# Side chains at an interface: a minibinder for NADH dehydrogenase subunit 8-A

Our target was NADH dehydrogenase [ubiquinone] 1 alpha subcomplex subunit 8-A, from Magnoliopsida.

Target sequence: MEANAAVDGTGNPIPTSAVLTASAKHIGIRCMPENMAFLKCKKNDPNPEKCLEKGRDVTRCVLGLLKDLHQRCPKEMDAYVGCMYYYTNEFELCRKEQEAFEKVCPLK

Starting binder sequence: NSLDEIIEKIEVQKAKNFMEKKVDEIESLGVKKEKIKELIKIIKKELSEEPTMSDAMWLMALLYQLMKMAKEELEEQ

A model of the two together, with the target as the first chain:
């Protein structure tokens, strides 16, 4: 029972540590405006309630990106995520899977 | 439901551990630019404050930015 796919049974992304680590580069590029807006808000206003909407913007961008990645390269994403889950995020042990994933779902 | 919350905390902790390891590795490279050092401090601070899953998503993206900036500095040397 090693059910650690990138999506659940309804096709929605599961943001496990393996999924987030495998997708970190894509997230950093695609969601950069949201990430920077959240960072600016946290730096300018120490009250965490003032930044909740910007945090939700980040989450929305990330989940949308994960779904997009799985639709475009489901086999490669599942293979890389599965490898990262098996080896507990040791991406050096998953380079072949990473290369295949990034070839089908390029960073740009 | 409460099992889902426990599983989420475990996944956040795994992401936190990975990010701490990568930040320490980048810091050990001896990066000199103040913007890179500032970003390291921000990420370490947020990781120490028991991040939520939303925090983990955000911090993972910031870590990628840090890795990119550190790579660029080292290539200039």
């Amino acid at each position: 029972m090693e059910a650690n796919a990138a999506v659940d049974g309804t096709g929605n992304p599961i943001p496990t540590s393996a999924v987030l680590t495998a997708s970190a580069k894509h997230i950093g590029i695609r969601c950069m405006p949201e990430n920077m807006a959240f960072l600016k808000c946290k730096k300018n206003d120490p009250n965490p309630e003032k930044c909740l909407e910007k945090g939700r913007d980040v989450t929305r961008c990330v989940l949308g990106l994960l779904k997009d990645l799985h639709q475009r390269c489901p086999k490669e994403m599942d293979a890389y995520v599965g490898c990262m889950y098996y080896y507990t995020n040791e991406f050096e042990l998953c380079r072949k899977e990473q290369e295949a994933f990034e070839k089908v779902c390029p960073l740009k | 439901n409460s099992l889902d919350e426990i599983i989420e905390k475990i996944e956040v902790q795994k992401a936190k551990n990975f990010m701490e390891k990568k930040v320490d590795e980048i810091e050990s490279l001896g990066v000199k630019k103040e913007k890179i050092k500032e970003l390291i401090k921000i990420i370490k601070k947020e990781l120490s404050e028991e991040p939520t899953m939303s925090d983990a998503m955000w911090l993972m993206a910031l870590l990628y930015q840090l890795m990119k900036m550190a790579k660029e500095e080292l290539e200039e040397q």

Every structure and binding outcome here was a computed prediction, not a measurement.

## Trial 1: E11T and W58I

We began with two substitutions in the binder. E11, on helix 1, had rested against target T16 and hydrogen-bonded to S17, while W58, on helix 3, had contacted target N35, F38, L39, K42 and V58.

Predicted target engagement fell relative to the start, which remained the parent sequence, meaning the best design so far and the basis for the next trial. The variant could not be placed reliably on the target, so we had no contacts to explain the loss.

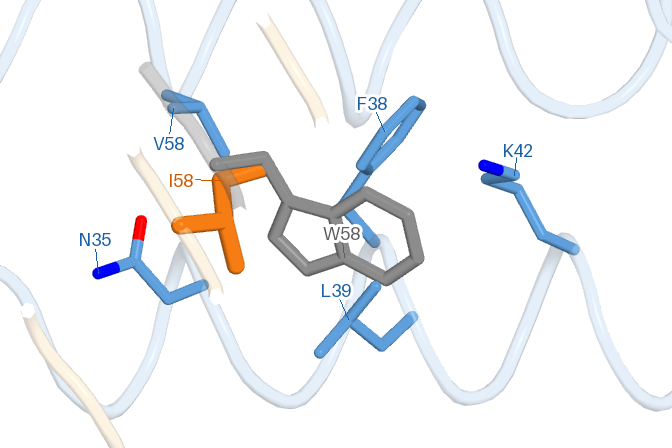
W58I, with the old side chain in gray, the new one in orange, and target N35, F38, L39, K42 and V58 in blue. In every panel, a dashed line is a polar contact in that particular model; a bond that most other predictions lack is treated as absent in the text.

## Trial 2: Y64D

Farther along helix 3, binder Y64 had lain against target A24 and K25. What about an aspartate there?

The Y64D variant was expected to bind less tightly than the parent sequence. No dependable pose emerged, though a short, charged side chain was plausibly a poor replacement for a broad ring.

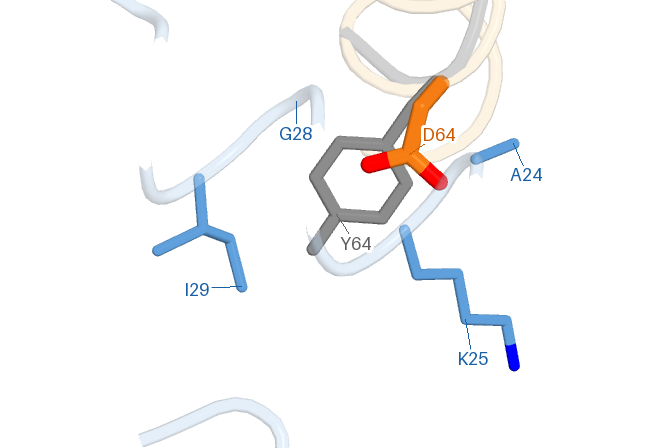
Y64D, overlaid on the earlier design's pose, beside target A24, K25, G28 and I29.

## Trial 3: M57F and A61N

Binder M57 had nestled among target P15, L20, T59, V62 and L63, and binder A61 had touched target I27.

Adding M57F and A61N was predicted to weaken binding. Again the pose was uncertain. Either a rigid ring at 57 or a larger, polar group at 61 might have spoiled the fit.

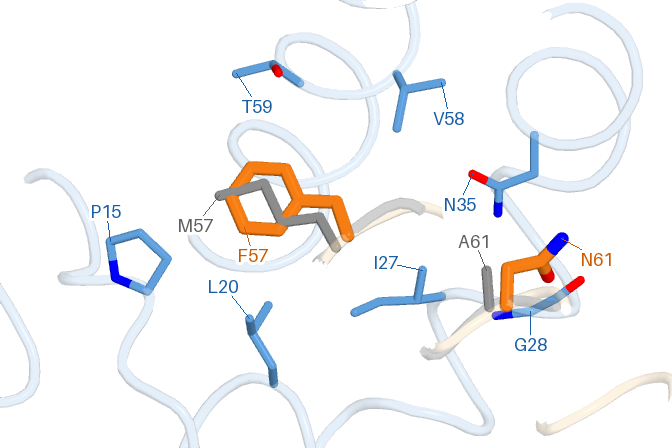
M57F and A61N with target P15, L20, I27, G28, N35, V58 and T59.

## Trial 4: W58M

Next, binder W58 changed alone, putting methionine where tryptophan had met target N35, F38, L39, K42 and V58.

The predicted effect on affinity was strongly beneficial, and this variant became the parent sequence. M58 kept only target N35, F38 and L39, but binder S54 now met target F38 and hydrogen-bonded to the backbone of G55. A slimmer, flexible side chain probably let helix 3 settle better, outweighing losses that included the salt bridge from binder E38 to target K43.

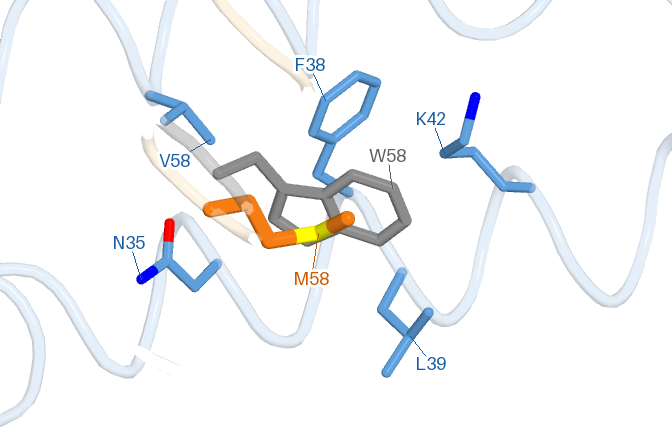
W58M with target N35, F38, L39, K42 and V58.

## Trial 5: F18V and S54E

On helix 1, binder F18 had contacted target T21, N89 and F91. Binder S54 had sat against target F38 and G55, hydrogen-bonding to the G55 backbone and to T59.

With F18V and S54E, modeled engagement was reduced. V18 reached only target N89, and E54 kept the packing but neither hydrogen bond. Glutamate may have been too long for serine's job, although either substitution could have contributed.

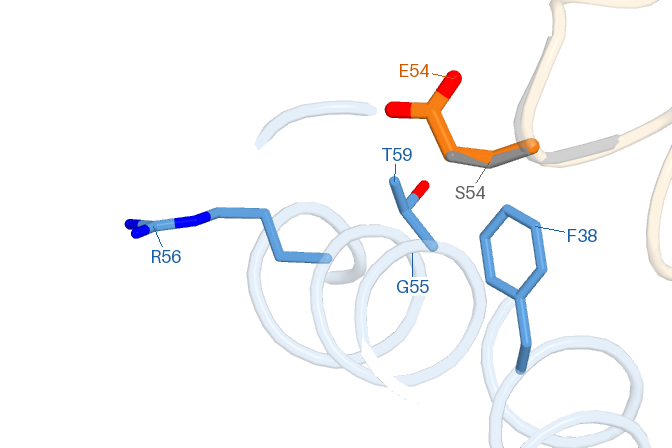
S54E with target F38, G55, R56 and T59.

## Trial 6: K14F and F18A

Here helix 1 gained one ring and lost another. Binder K14 had grazed target S17 and Y85, while F18 had leaned on target T21, N89 and F91.

The variant was expected to bind about as well as the parent sequence, which we kept. Both new residues only brushed the target, but binder K22 gained a salt bridge to target E92, and binder M60 reached target F91. Those neighbors may have compensated for the missing F18 ring.

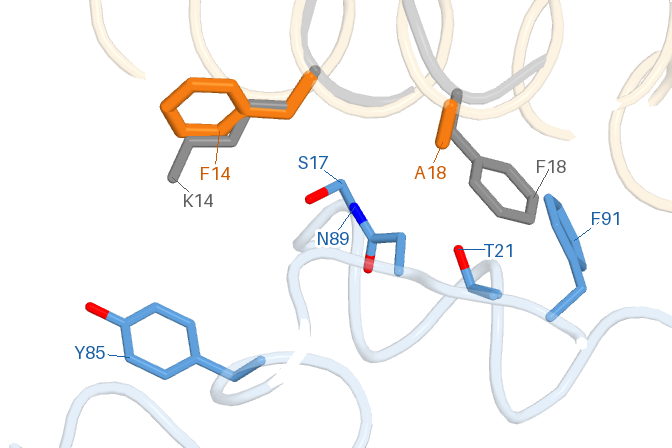
F18A and K14F with target S17, T21, Y85, N89 and F91.

## Trial 7: F18H and I42V

Histidine now replaced binder F18 opposite target T21, N89 and F91. On helix 2, valine replaced I42, which had touched target L39.

Adding the pair made no appreciable difference to predicted binding, and neither was retained. H18 held only target N89, V42 still reached target L39, and binder Y64 picked up target F91. Once more, phenylalanine at 18 looked replaceable.

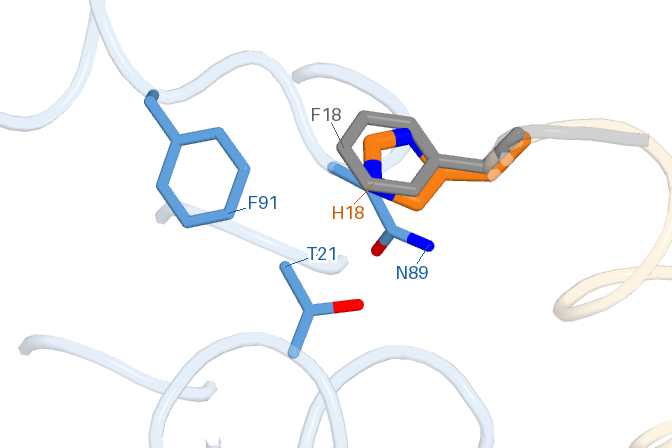
F18H with target T21, N89 and F91.

## Trial 8: S54H and M58F

Two rings arrived on neighboring turns of helix 3. Binder S54 had touched target F38 and hydrogen-bonded to G55 and T59, and M58 had rested on target N35, F38 and L39.

The computed effect on affinity was severely detrimental. H54 contacted target G55, R56 and T59, keeping the T59 hydrogen bond but losing the backbone one, while F58 added target K42. The combined bulk may have kept the helix from seating well.

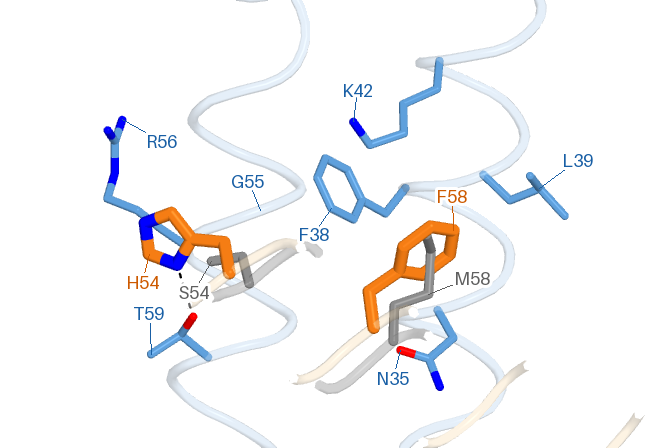
M58F and S54H with target N35, F38, L39, K42, G55, R56 and T59.

## Trial 9: I42W and E46Q

Back on helix 2, binder I42 had touched target L39, and E46 had lain against target K42, forming a salt bridge.

Predicted engagement dropped with I42W and E46Q. W42 reached target L39 and K43, whereas Q46 scarcely met target K42. The large indole might have fitted awkwardly, or the lost packing at 46 might have mattered. The pair could not tell us which.

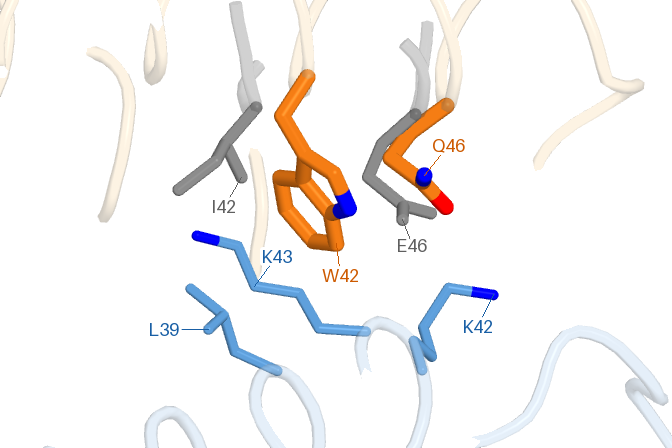
I42W and E46Q with target L39, K42 and K43.

## Trial 10: M60Y and L62I

On helix 3, binder M60 had contacted target L20 and T21, while L62 had skimmed target M36 and L39.

The variant carrying M60Y and L62I was predicted to bind less tightly than the parent sequence. Y60 kept its neighbors and added a hydrogen bond to target S17, and I62 stayed peripheral. However, binder F18 lost target F91, and binder M53 lost target P15, suggesting that accommodating the pair disturbed packing elsewhere.

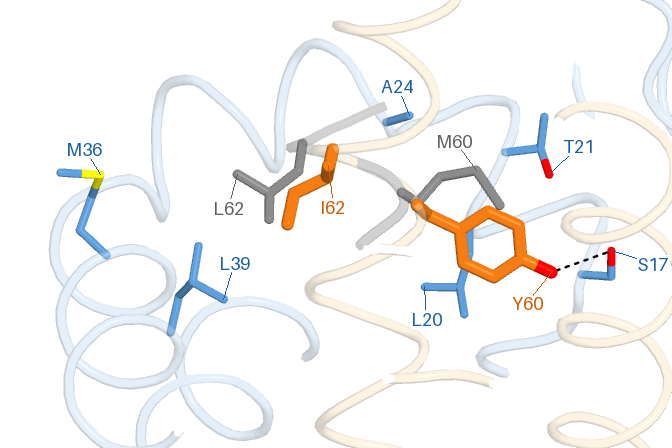
M60Y and L62I with target S17, L20, T21, A24, M36 and L39.

## Trial 11: A61I

The methyl group of binder A61 had rested on target I27. How would a larger hydrophobic group fare?

Adding A61I was expected to make binding much weaker. I61 touched target I27, G28, M32 and N35, but binder M57 lost target L63, and binder E46 lost its packing against target K42. The branched side chain probably acted as a wedge between closely approaching helices.

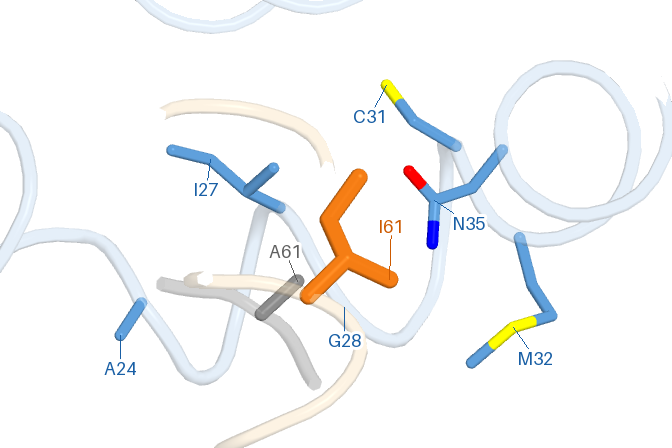
A61I with target A24, I27, G28, C31, M32 and N35.

## Trial 12: E46M

This substitution removed the charge from binder E46, which had both pressed against target K42 and formed a salt bridge with it.

Essentially no effect on affinity was predicted, and the parent sequence stood. M46 still lay against target K42, though binder I42 lost target L39. Apparently, nonpolar contact along the lysine could stand in for the charge pair.

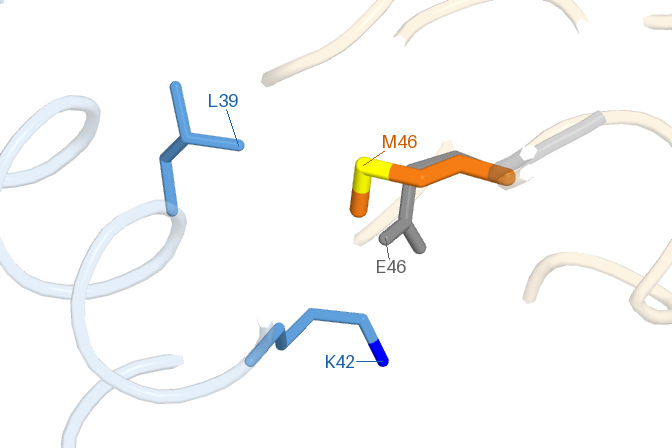
E46M with target L39 and K42.

## Trial 13: F18A and Q65F

Alanine again replaced binder F18, the neighbor of target T21, N89 and F91. On helix 3, phenylalanine replaced Q65, which had made no lasting target contact.

Predicted engagement improved, and both substitutions entered the parent sequence. F65 covered target G28 and M32. A18 hardly touched the target, but binder M60 and L63 reached target F91, and binder K22 paired with target E92. New hydrophobic packing at 65 was a plausible contributor, as was the room freed at 18, but neither substitution was tested alone.

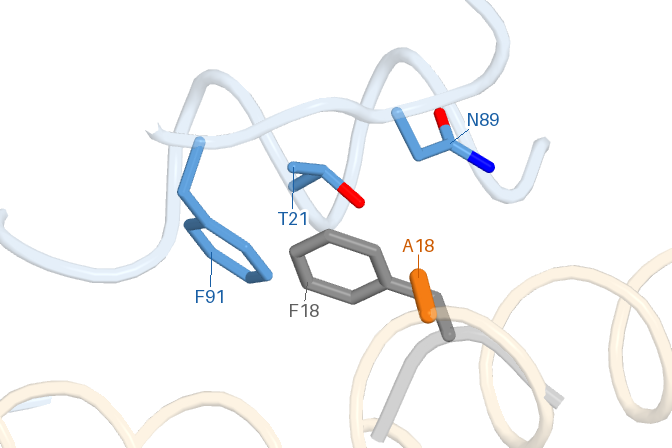
F18A with target T21, N89 and F91.

## Trial 14: L62M

Binder L62 had made only glancing contact with target M36 and L39, and now became a methionine.

The L62M variant was expected to bind about as well as the new parent sequence, and was not carried forward. M62 settled against target L39, and binder M58 reached target K42. These additions may have been too peripheral to matter.

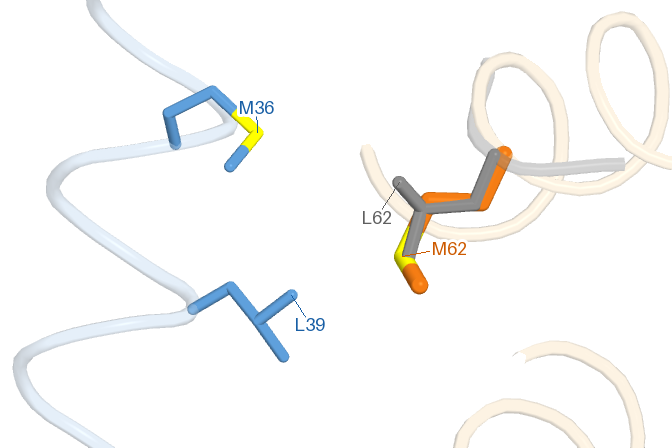
L62M with target M36 and L39.

## Trial 15: M58S and A61F

This pair shifted bulk along helix 3. Binder M58 had contacted target N35, F38 and L39, and A61 had met target I27.

Adding M58S and A61F made predicted binding far weaker. S58 hydrogen-bonded to target N35 and kept F38, while F61 spread across target G28, M32, N35, M36 and L39. Meanwhile, binder I42, M60 and Y64 each lost contacts. Crowding at 61 would fit what we saw with isoleucine, though removing the methionine could also have hurt.

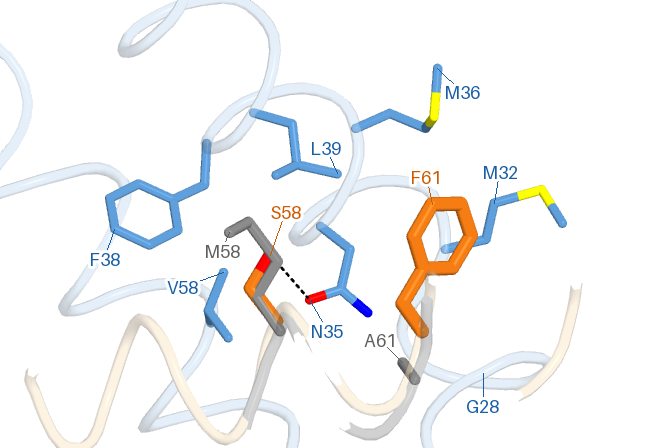
A61F and M58S with target G28, M32, N35, M36, F38, L39 and V58.

## Trial 16: A15L

On helix 1, leucine replaced binder A15, which had lightly brushed target S17.

The modeled effect on affinity was detrimental. L15 reached target S17 and L20, but binder M53 lost target P15, and binder Y64 lost target A24. Extra bulk on helix 1 seemingly came at the expense of helix 3's fit.

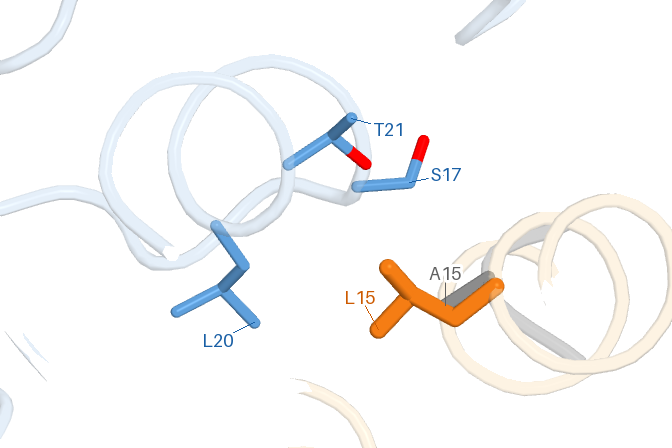
A15L with target S17, L20 and T21.

## Trial 17: V31L and A61G

Binder V31, in a loop, had no persistent target contact and became leucine. Binder A61 gave up the methyl group that had touched target I27.

Computed engagement improved, and both substitutions joined the parent sequence. L31 still had no steady partner, G61 just grazed target A24, I27, G28 and N35, and binder M57 regained target L63. Glycine usually costs helix stability, but here it may have allowed a closer approach. We could not exclude a contribution from V31L.

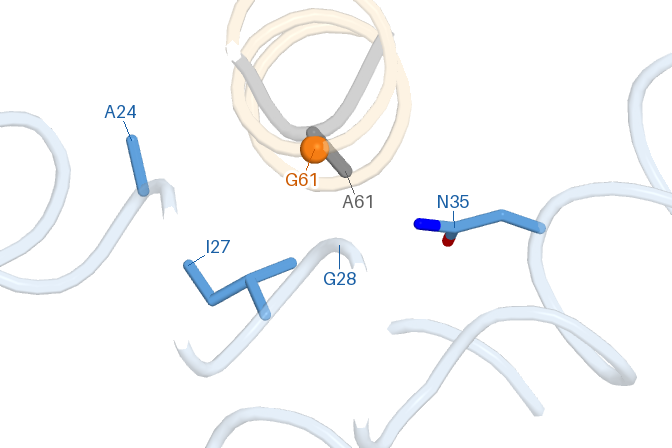
A61G with target A24, I27, G28 and N35.

## Trial 18: E11K and I42V

Here a charge was reversed at binder E11, which had touched target T16 and hydrogen-bonded to S17. Binder I42, against target L39, was shortened.

The variant was predicted to bind about as well as the parent sequence, which stayed unchanged. K11 kept target T16 without the hydrogen bonds, V42 kept target L39, and binder L62 gained target M36. The lost bonds were perhaps worth little, or were offset by the new packing.

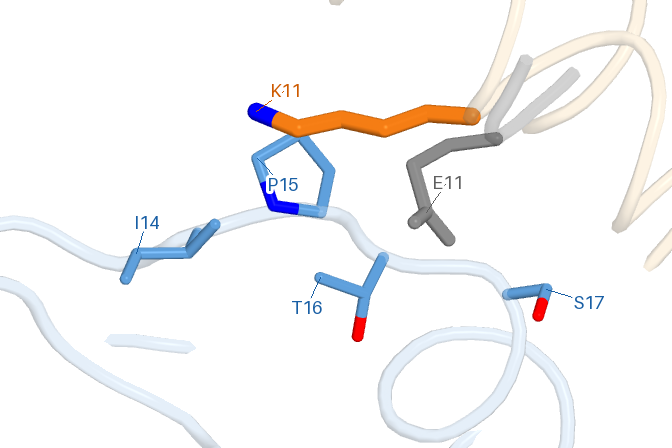
E11K with target I14, P15, T16 and S17.

## Trial 19: S54D and M58F

Binder S54 had sat beside target F38, hydrogen-bonding to G55 and T59, while M58 had lain against target N35, F38 and L39.

Adding S54D and M58F was expected to weaken binding. D54 retained only target T59. F58 reached target K42, while binder D55 lost both its salt bridge to that lysine and its contact with target F38. The ring may have displaced D55, or aspartate may have suffered from being unable to donate serine's hydrogen bond to the target backbone.

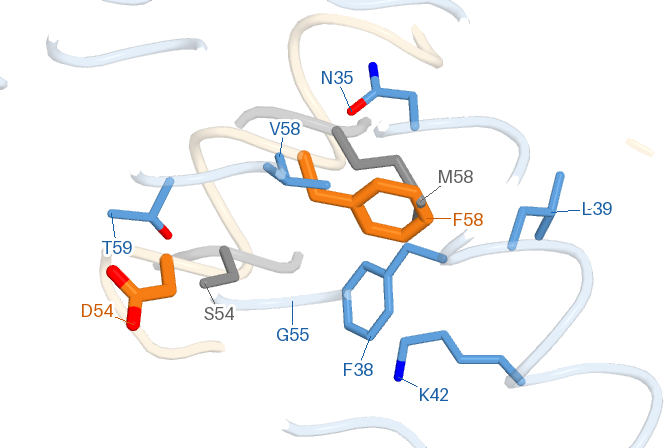
M58F and S54D with target N35, F38, L39, K42, G55, V58 and T59.

## What the target wanted from a binder

The best design came from trial 17 and carried F18A, V31L, W58M, A61G and Q65F. Its predicted binding was far better than that of the start, and its interface was modeled with confidence.

Final binder sequence: NSLDEIIEKIEVQKAKNAMEKKVDEIESLGLKKEKIKELIKIIKKELSEEPTMSDAMMLMGLLYFLMKMAKEELEEQ

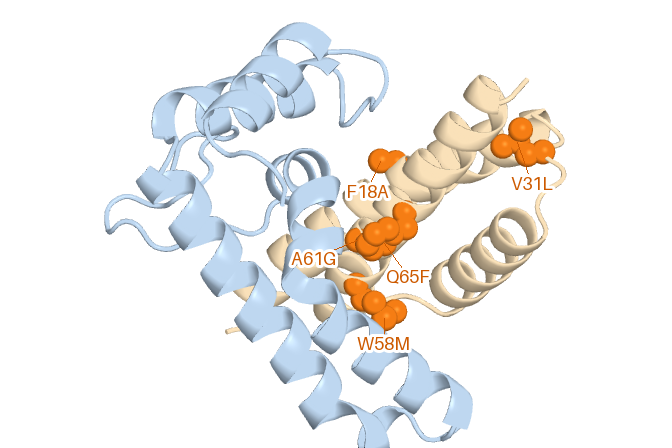
The final complex, with the target in pale blue, the binder in pale orange, and side chains that differ from the start as orange spheres.

So what did the predictions favor? Above all, they favored a closely seated, largely hydrophobic helix 3. Flexible methionines served at binder 57, against the target patch around L20, V62 and L63, at 58, against target N35, F38 and L39, and at 60, against target L20, T21 and F91. Methionine over tryptophan at 58 was the one gain traced to a single substitution. The favored design also placed binder Y64 over target A24 and K25, and binder F65 over target G28 and M32.

Around those larger groups, the predictions favored small binder residues: alanine at 15, glycine or alanine at 61, and serine at 54 for hydrogen bonds to target G55 and T59. Binder positions 11, 18, 42, 46 and 62 each tolerated some change. The things to avoid were bulk at 15 and especially 61, aspartate at 64 and, on the evidence of paired substitutions only, larger residues at 54 or rings replacing the central methionines. A side chain that touched more of this target often lowered predicted binding when its neighbors lost their own contacts.